# Mutating a minibinder against a CinA C-terminal domain-containing protein

The target was a CinA C-terminal domain-containing protein.

Target sequence: MLDVPAALIAQMGSVSEEVAGAMATGALGSSNAHVAVSTTGIAGPTGAVPGKPVGTVCFGWANADTVHTERLVFSGDRRAVREQTVIHALQGLLRFIN

Starting binder: EIPVEFHIEFKFDGDEFTFLLRLYFKNGNPKENKEEVEKHAEEAYKAFKEAIKKADEEEEKEEQ

Structure prediction before any mutation:
């Protein structure tokens, strides 16, 4: 129910800054939330594609006025990638609402 | 009543994953609630960590 267009996913991939931003803004539009944070990433151990190695994670932070996105590549195994993602998402949230 | 609410969703799908977090502010002003958001962020982190741990355990069973 995030209203992410299928064409966007097909064009940019599910792990992309464009999809992460659409997920965050869609989360606001589908709810009464004031701020939303989204992540979409490749934790591995497989799933890399050209230009998006294992560890690639895209973030979206959104409110009614603004969307900020980011792409990072984390090192480590599947658990490490997932944990680093959560830390970065929450740290980014604190900066975003500041 | 809670001045800030976190609503969290996880999806672990093989090699890919998503997290989604929504924040609700009772007074509508994130700046006035910054300390409360920091407190709930630590709680959200613990919730995310437990979900990751559970997903790891399920995936290890599948690999065995």
């Amino acid at each position: 129910m995030l209203d992410v267009p299928a064409a966007l996913i097909a064009q940019m991939g599910s792990v992309s800054e464009e999809v992460a931003g659409a997920m965050a803004t869609g989360a606001l539009g589908s709810s009464n939330a004031h701020v939303a944070v989204s992540t979409t990433g490749i934790a591995g151990p497989t799933g890399a594609v050209p230009g998006k190695p294992v560890g690639t994670v895209c973030f979206g932070w959104a409110n009614a006025d603004t969307v900020h996105t980011e792409r990072l590549v984390f090192s480590g195994d599947r658990r490490a990638v997932r944990e680093q993602t959560v830390i970065h998402a929450l740290q980014g949230l604190l900066r975003f609402i500041n | 009543e809670i001045p800030v609410e976190f609503h969290i969703e996880f999806k672990f799908d093989g090699d890919e994953f998503t997290f989604l977090l929504r924040l609700y502010f009772k007074n509508g002003n994130p700046k006035e609630n910054k300390e409360e958001v920091e407190k709930h962020a630590e709680e959200a982190y613990k919730a995310f960590k437990e979900a990751i741990k559970k997903a790891d355990e399920e995936e290890e069973k599948e690999e065995q």

All structures, and all verdicts on whether a mutation strengthened, weakened or preserved binding, were computed rather than measured.

## Round 1: T18A/K34R

Binder T18, on strand 2, rested against target M23 and T40, while K34, on the binder's helix, hydrogen-bonded to target N98. In the predictions, T18A/K34R appeared neutral, so the starting design remained the reference.

A18 touched target M1 instead, and R34 kept the N98 bond while adding one to target L94's backbone. A loss and a gain may have cancelled.

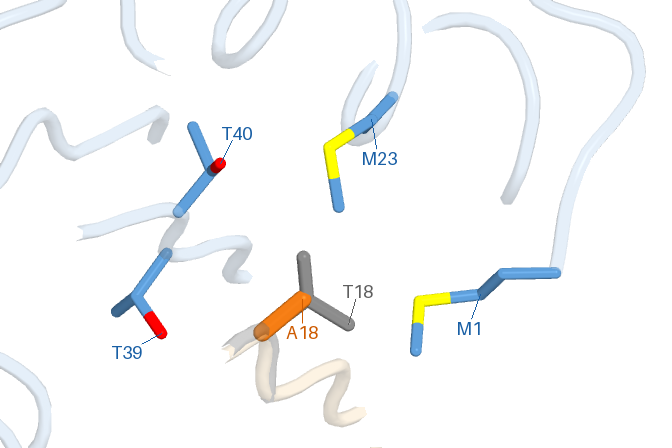
T18A near target M1, M23 and T40, with the old side chain gray, the new one orange and target residues blue. Each close-up shows one of several predicted models, with close polar atoms joined by dashes; the text follows the consensus of the predictions, so the two can differ.

## Round 2: F6M/Y45Q

Binder F6, on strand 1, lay against target L93, and helical Y45 against target V86 and I87. With F6M/Y45Q in place, modelled binding was about the same, and the reference stood.

Both replacements only grazed the target, but binder L21 and L23 gained packing on target L93 and V35, respectively, perhaps compensating.

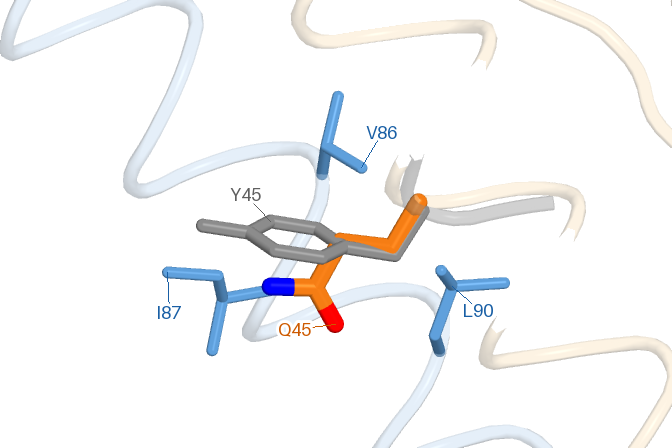
Y45Q beside target V86, I87 and L90.

## Round 3: L20G/L21P

On binder strand 2, L20 contacted target L2, A27 and S38, while L21 met target V37 through backbone hydrogen bonding and packing. The L20G/L21P variant was predicted to bind far more weakly than the reference and was discarded.

It could not be placed reliably on the target. Proline lacks an amide hydrogen and glycine offers no side chain, so both strand pairing and packing probably suffered.

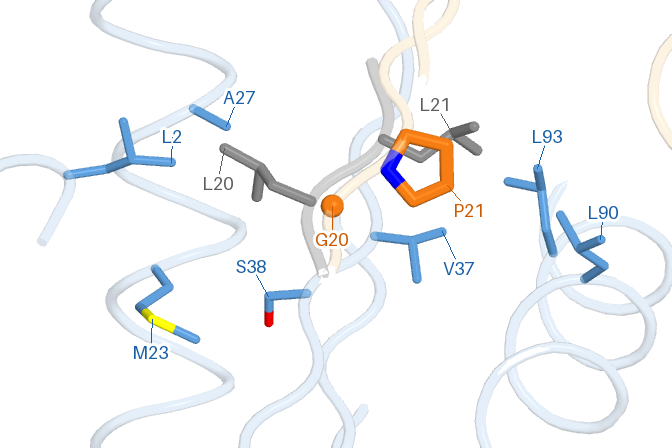
L20G/L21P among target L2, A27, V37 and S38.

## Round 4: L21F/K34E

Binder L21 paired with target V37, and binder K34 bonded to target N98. Computationally, L21F/K34E appeared to make little difference and was not kept.

F21 preserved the pairing and also reached target L90, while E34 still bonded to N98. Position 21 apparently had room for a larger hydrophobic group.

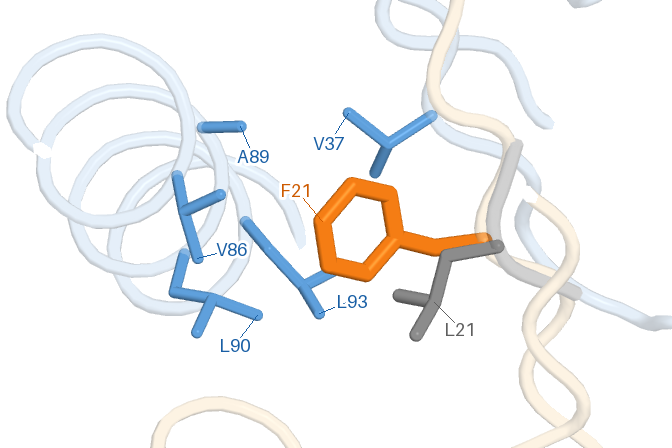
L21F near target V37, L90 and L93.

## Round 5: E16D/L21K/F25H

Along binder strand 2, E16 contacted target S14 and V15, L21 met target V37, and F25 lay against target H34 and V35. With these mutations, the binder was expected to bind far worse, and the reference stood.

No trustworthy bound structure emerged. Placing a charged lysine where leucine and phenylalanine had fitted was a plausible cause, though its effect was not isolated.

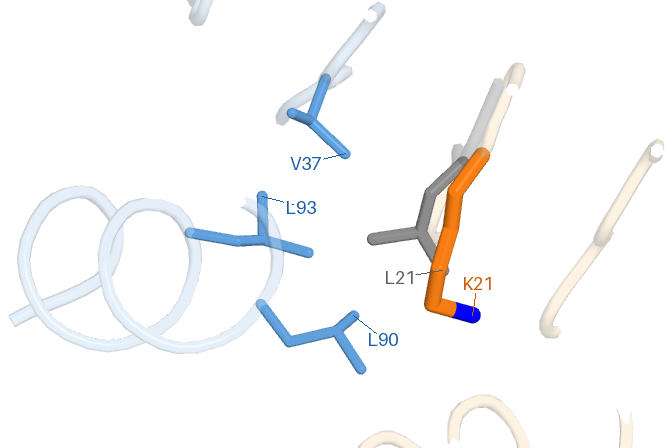
L21K near target V37, L90 and L93.

## Round 6: V37I/K49M

On the binder's helix, V37 touched target I97, and K49 only brushed target E83. The V37I/K49M variant was predicted to bind more tightly and became the reference.

I37 stayed against I97, while M49 packed against target E83, V86 and I87. Fuller hydrophobic coverage of this target helix may have outweighed losses elsewhere, including binder E63's salt bridge to target R78.

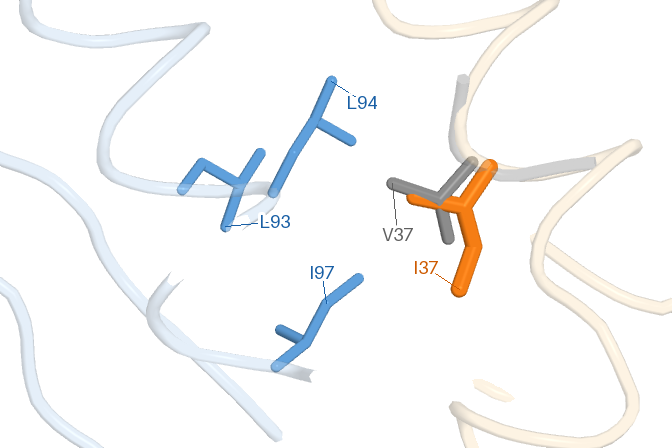
V37I beside target L93, L94 and I97.

## Round 7: E9A/E16H

Binder E9, on strand 1, had no lasting target contact, whereas E16 hydrogen-bonded to target S14 and touched V15. E9A/E16H appeared neutral in the modelling and was set aside.

A9 stayed uninvolved, and H16 kept the S14 bond without the V15 packing, suggesting that position 16 did not need a negative charge.

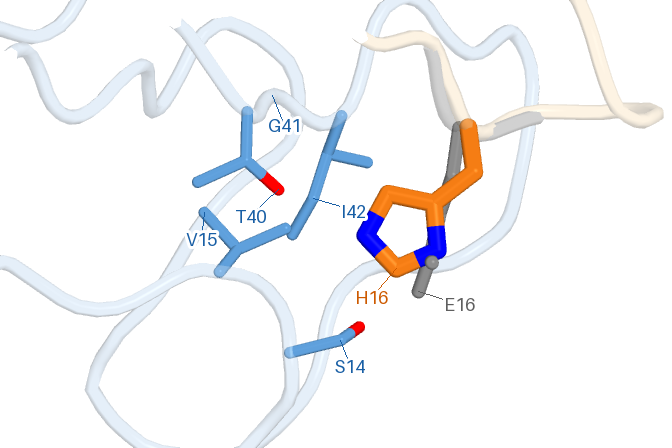
E16H beside target S14 and V15.

## Round 8: F10A/G14R/K34R

Binder F10, on strand 1, made no persistent target contact. Its loop residue G14 skimmed target R78 and R82, and its K34 now barely reached target N98. With F10A/G14R/K34R in place, predicted binding improved, and all three were carried forward.

R34 packed against target L94 and hydrogen-bonded to its backbone and to N98, while A10 and R14 added no contacts. Binder D56 and E63 gained salt bridges to target R82 and R78, respectively. These contacts may have helped, but K34R had also been in round 1's neutral pair and could not take sole credit.

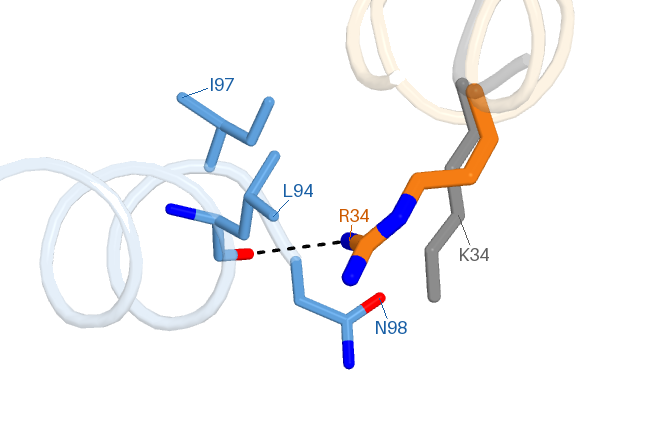
K34R near target L94, I97 and N98.

## Round 9: Y24E/Y45K

Binder Y24, on strand 2, covered target N32 and A33, while binder Y45 now lay against target I87 and L90. The Y24E/Y45K variant was expected to bind about as well as the reference, which was retained.

E24 still touched N32, and K45 packed against target V86 and L90. Lysine's long hydrocarbon stem may have stood in for the ring.

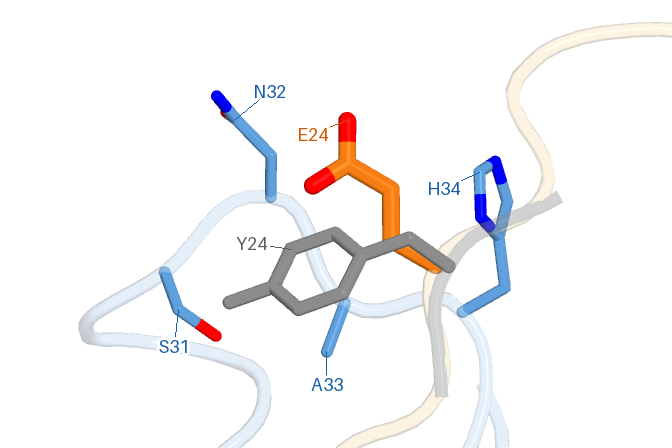
Y24E beside target S31, N32, A33 and H34.

## Round 10: D15Y/F19M/F48H

Binder loop residue D15 hydrogen-bonded to target A43, G44 and T46. F19, on strand 2, paired with target T39 and packed against R82, T85 and V86, the last also touched by binder F48. With D15Y/F19M/F48H, modelled binding fell sharply, and the variant was dropped.

Y15 lost the bonds to G44 and T46, M19 lost R82 and T85, and H48 still touched V86. A looser hold on the target loop and thinner central packing probably both contributed.

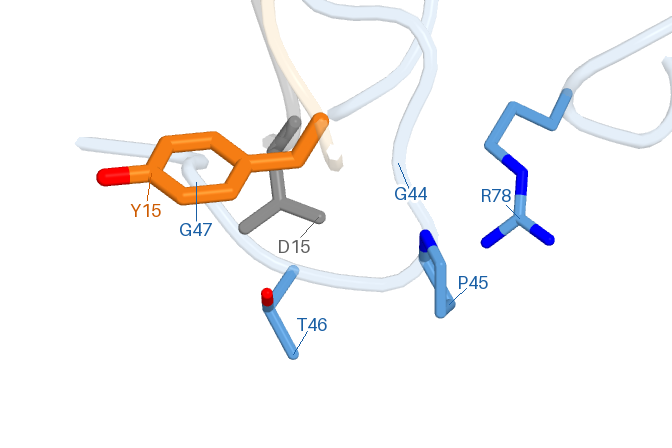
D15Y beside target G44, P45, T46 and G47.

## Round 11: F12L/A47E

Binder F12, on strand 1, leaned on target R82, while helical A47 had no stable target partner. In the predictions, F12L/A47E appeared to compromise binding and was not kept.

L12 still touched R82, and E47 found no partner. However, binder D15 lost packing on target G44 and G47, and binder R14 approached the like-charged target R78, suggesting an unfavorable loop shift.

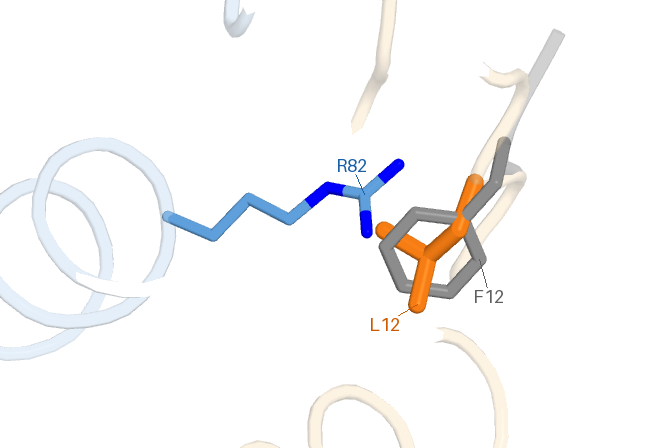
F12L next to target R82.

## Round 12: E59M/E63T

Near the binder helix's end, E59 formed salt bridges with target R78 and R82, and E63 with R78. With E59M/E63T in place, the binder was predicted to bind worse, so the reference stood.

M59 merely packed against R78, and T63 had no sustained contact. Neutral side chains seemed poor substitutes for acids beside this positive patch.

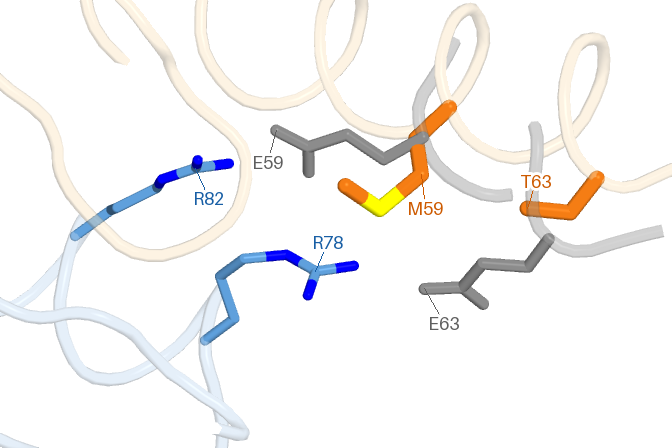
E59M/E63T near target R78 and R82.

## Round 13: F25I/P30I

Binder F25 made a backbone hydrogen bond to target H34 and packed against H34 and V35. P30, early in the binder's helix, scarcely reached target I97. The F25I/P30I variant was predicted to bind far more tightly and became the reference.

I25 kept the H34 contacts but lost V35, while I30 settled against I97. These modest changes did not fully explain so large a gain. Isoleucine's preference for strands, or removing a helical proline, may have steadied the fold.

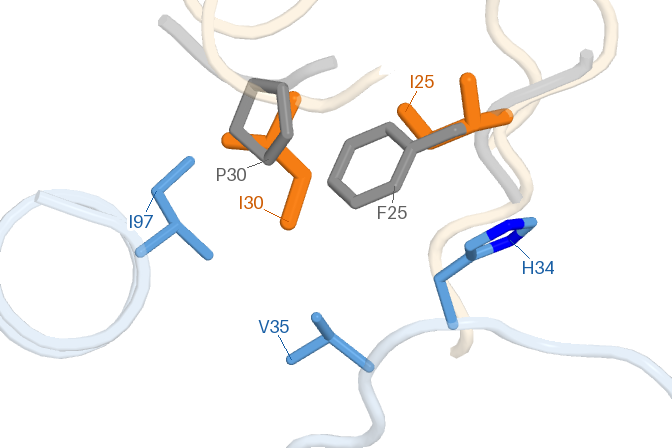
F25I/P30I near target H34, V35 and I97.

## Round 14: E16Y/R22Y/E59D

Binder E16 bonded to target S14, and binder E59 bridged target R78 and R82. R22, on strand 2, hydrogen-bonded to target S30, S31 and the A27 backbone. Computationally, E16Y/R22Y/E59D appeared to weaken binding severely and was rejected.

Y22 retained packing but none of those hydrogen bonds, and Y16 traded S14 for target G47's backbone. D59 kept its salt bridges, though binder E63 lost its own. Losing R22's polar network was one likely cost.

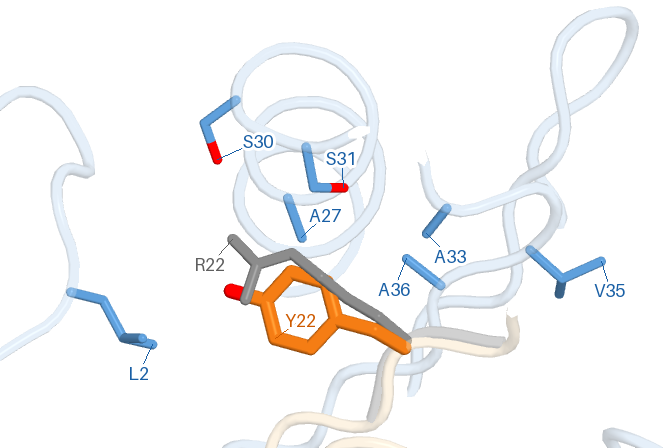
R22Y among target A27, S30, S31 and A33.

## Round 15: F12E/M49K/I52Q

Binder F12 rested on target R82, M49 on target E83 and V86, and helical I52 on target R82 and E83. With F12E/M49K/I52Q in place, expected binding was far poorer, and the reference stood.

E12 formed salt bridges with target R78 and R82, as did K49 with E83, while Q52 moved to target R79. Binder F19 lost its packing on target T85 and V86. The new charge pairs apparently could not replace hydrophobic contact.

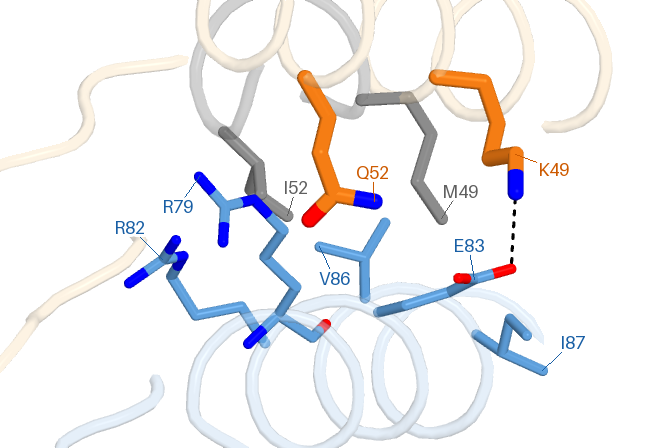
M49K/I52Q near target R79, R82, E83 and V86.

## Round 16: L20R/L23I

On binder strand 2, L20 touched target L2, A27 and S38, and L23 paired with the backbone of target H34 and V35. The L20R/L23I variant was predicted to bind less tightly than the reference and was not adopted.

I23 kept the pairing, and R20 gained a salt bridge to target D3 but left S38. Binder R22 lost its hydrogen bonds, possibly displaced by another arginine on the same strand face.

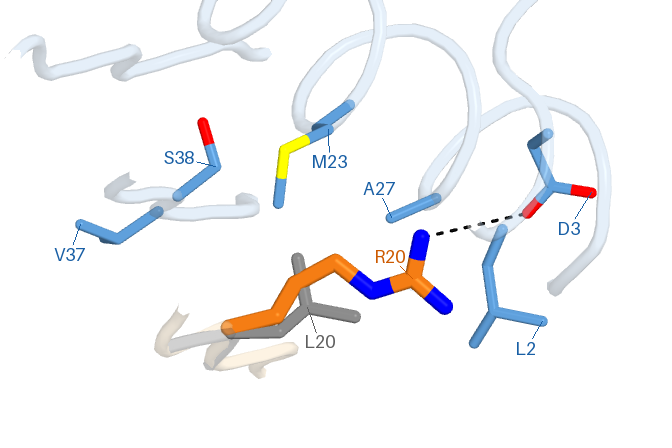
L20R near target L2, D3, A27 and S38.

## What this target wants from a binder

The best design came from round 13, carried F10A/G14R/F25I/P30I/K34R/V37I/K49M, and was predicted to bind far better than the start, with a confidently modelled interface.

Final binder: EIPVEFHIEAKFDRDEFTFLLRLYIKNGNIKENREEIEKHAEEAYKAFMEAIKKADEEEEKEEQ

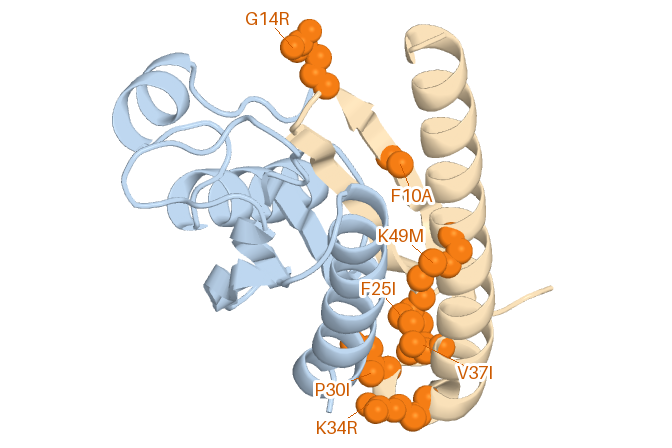
The final complex, with the target pale blue, the binder pale orange and mutated side chains as orange spheres.

The predictions favored a binder whose residues 15 to 25 ran along the target's backbone from G44 to H34. Within that binder stretch, they favored hydrogen-bonding side chains at D15 and R22, aromatic packing at F19 and the untested F17, and hydrophobic residues at 20 and 21.

On the binder's helix, they favored nonpolar I30 and I37 against target I97, nonpolar F48, M49 and I52 over target R82, E83 and V86, and acidic D56, E59 and E63 facing target R78, R79 and R82. Binder positions 6, 18, 24 and 45 appeared more tolerant.

The predictions argued against strand-breaking or charged residues at binder 20 and 21, neutralizing the helix's terminal acids, and exchanging hydrophobic packing for salt bridges. Because mutations were always tested together, each single-position preference remained an inference.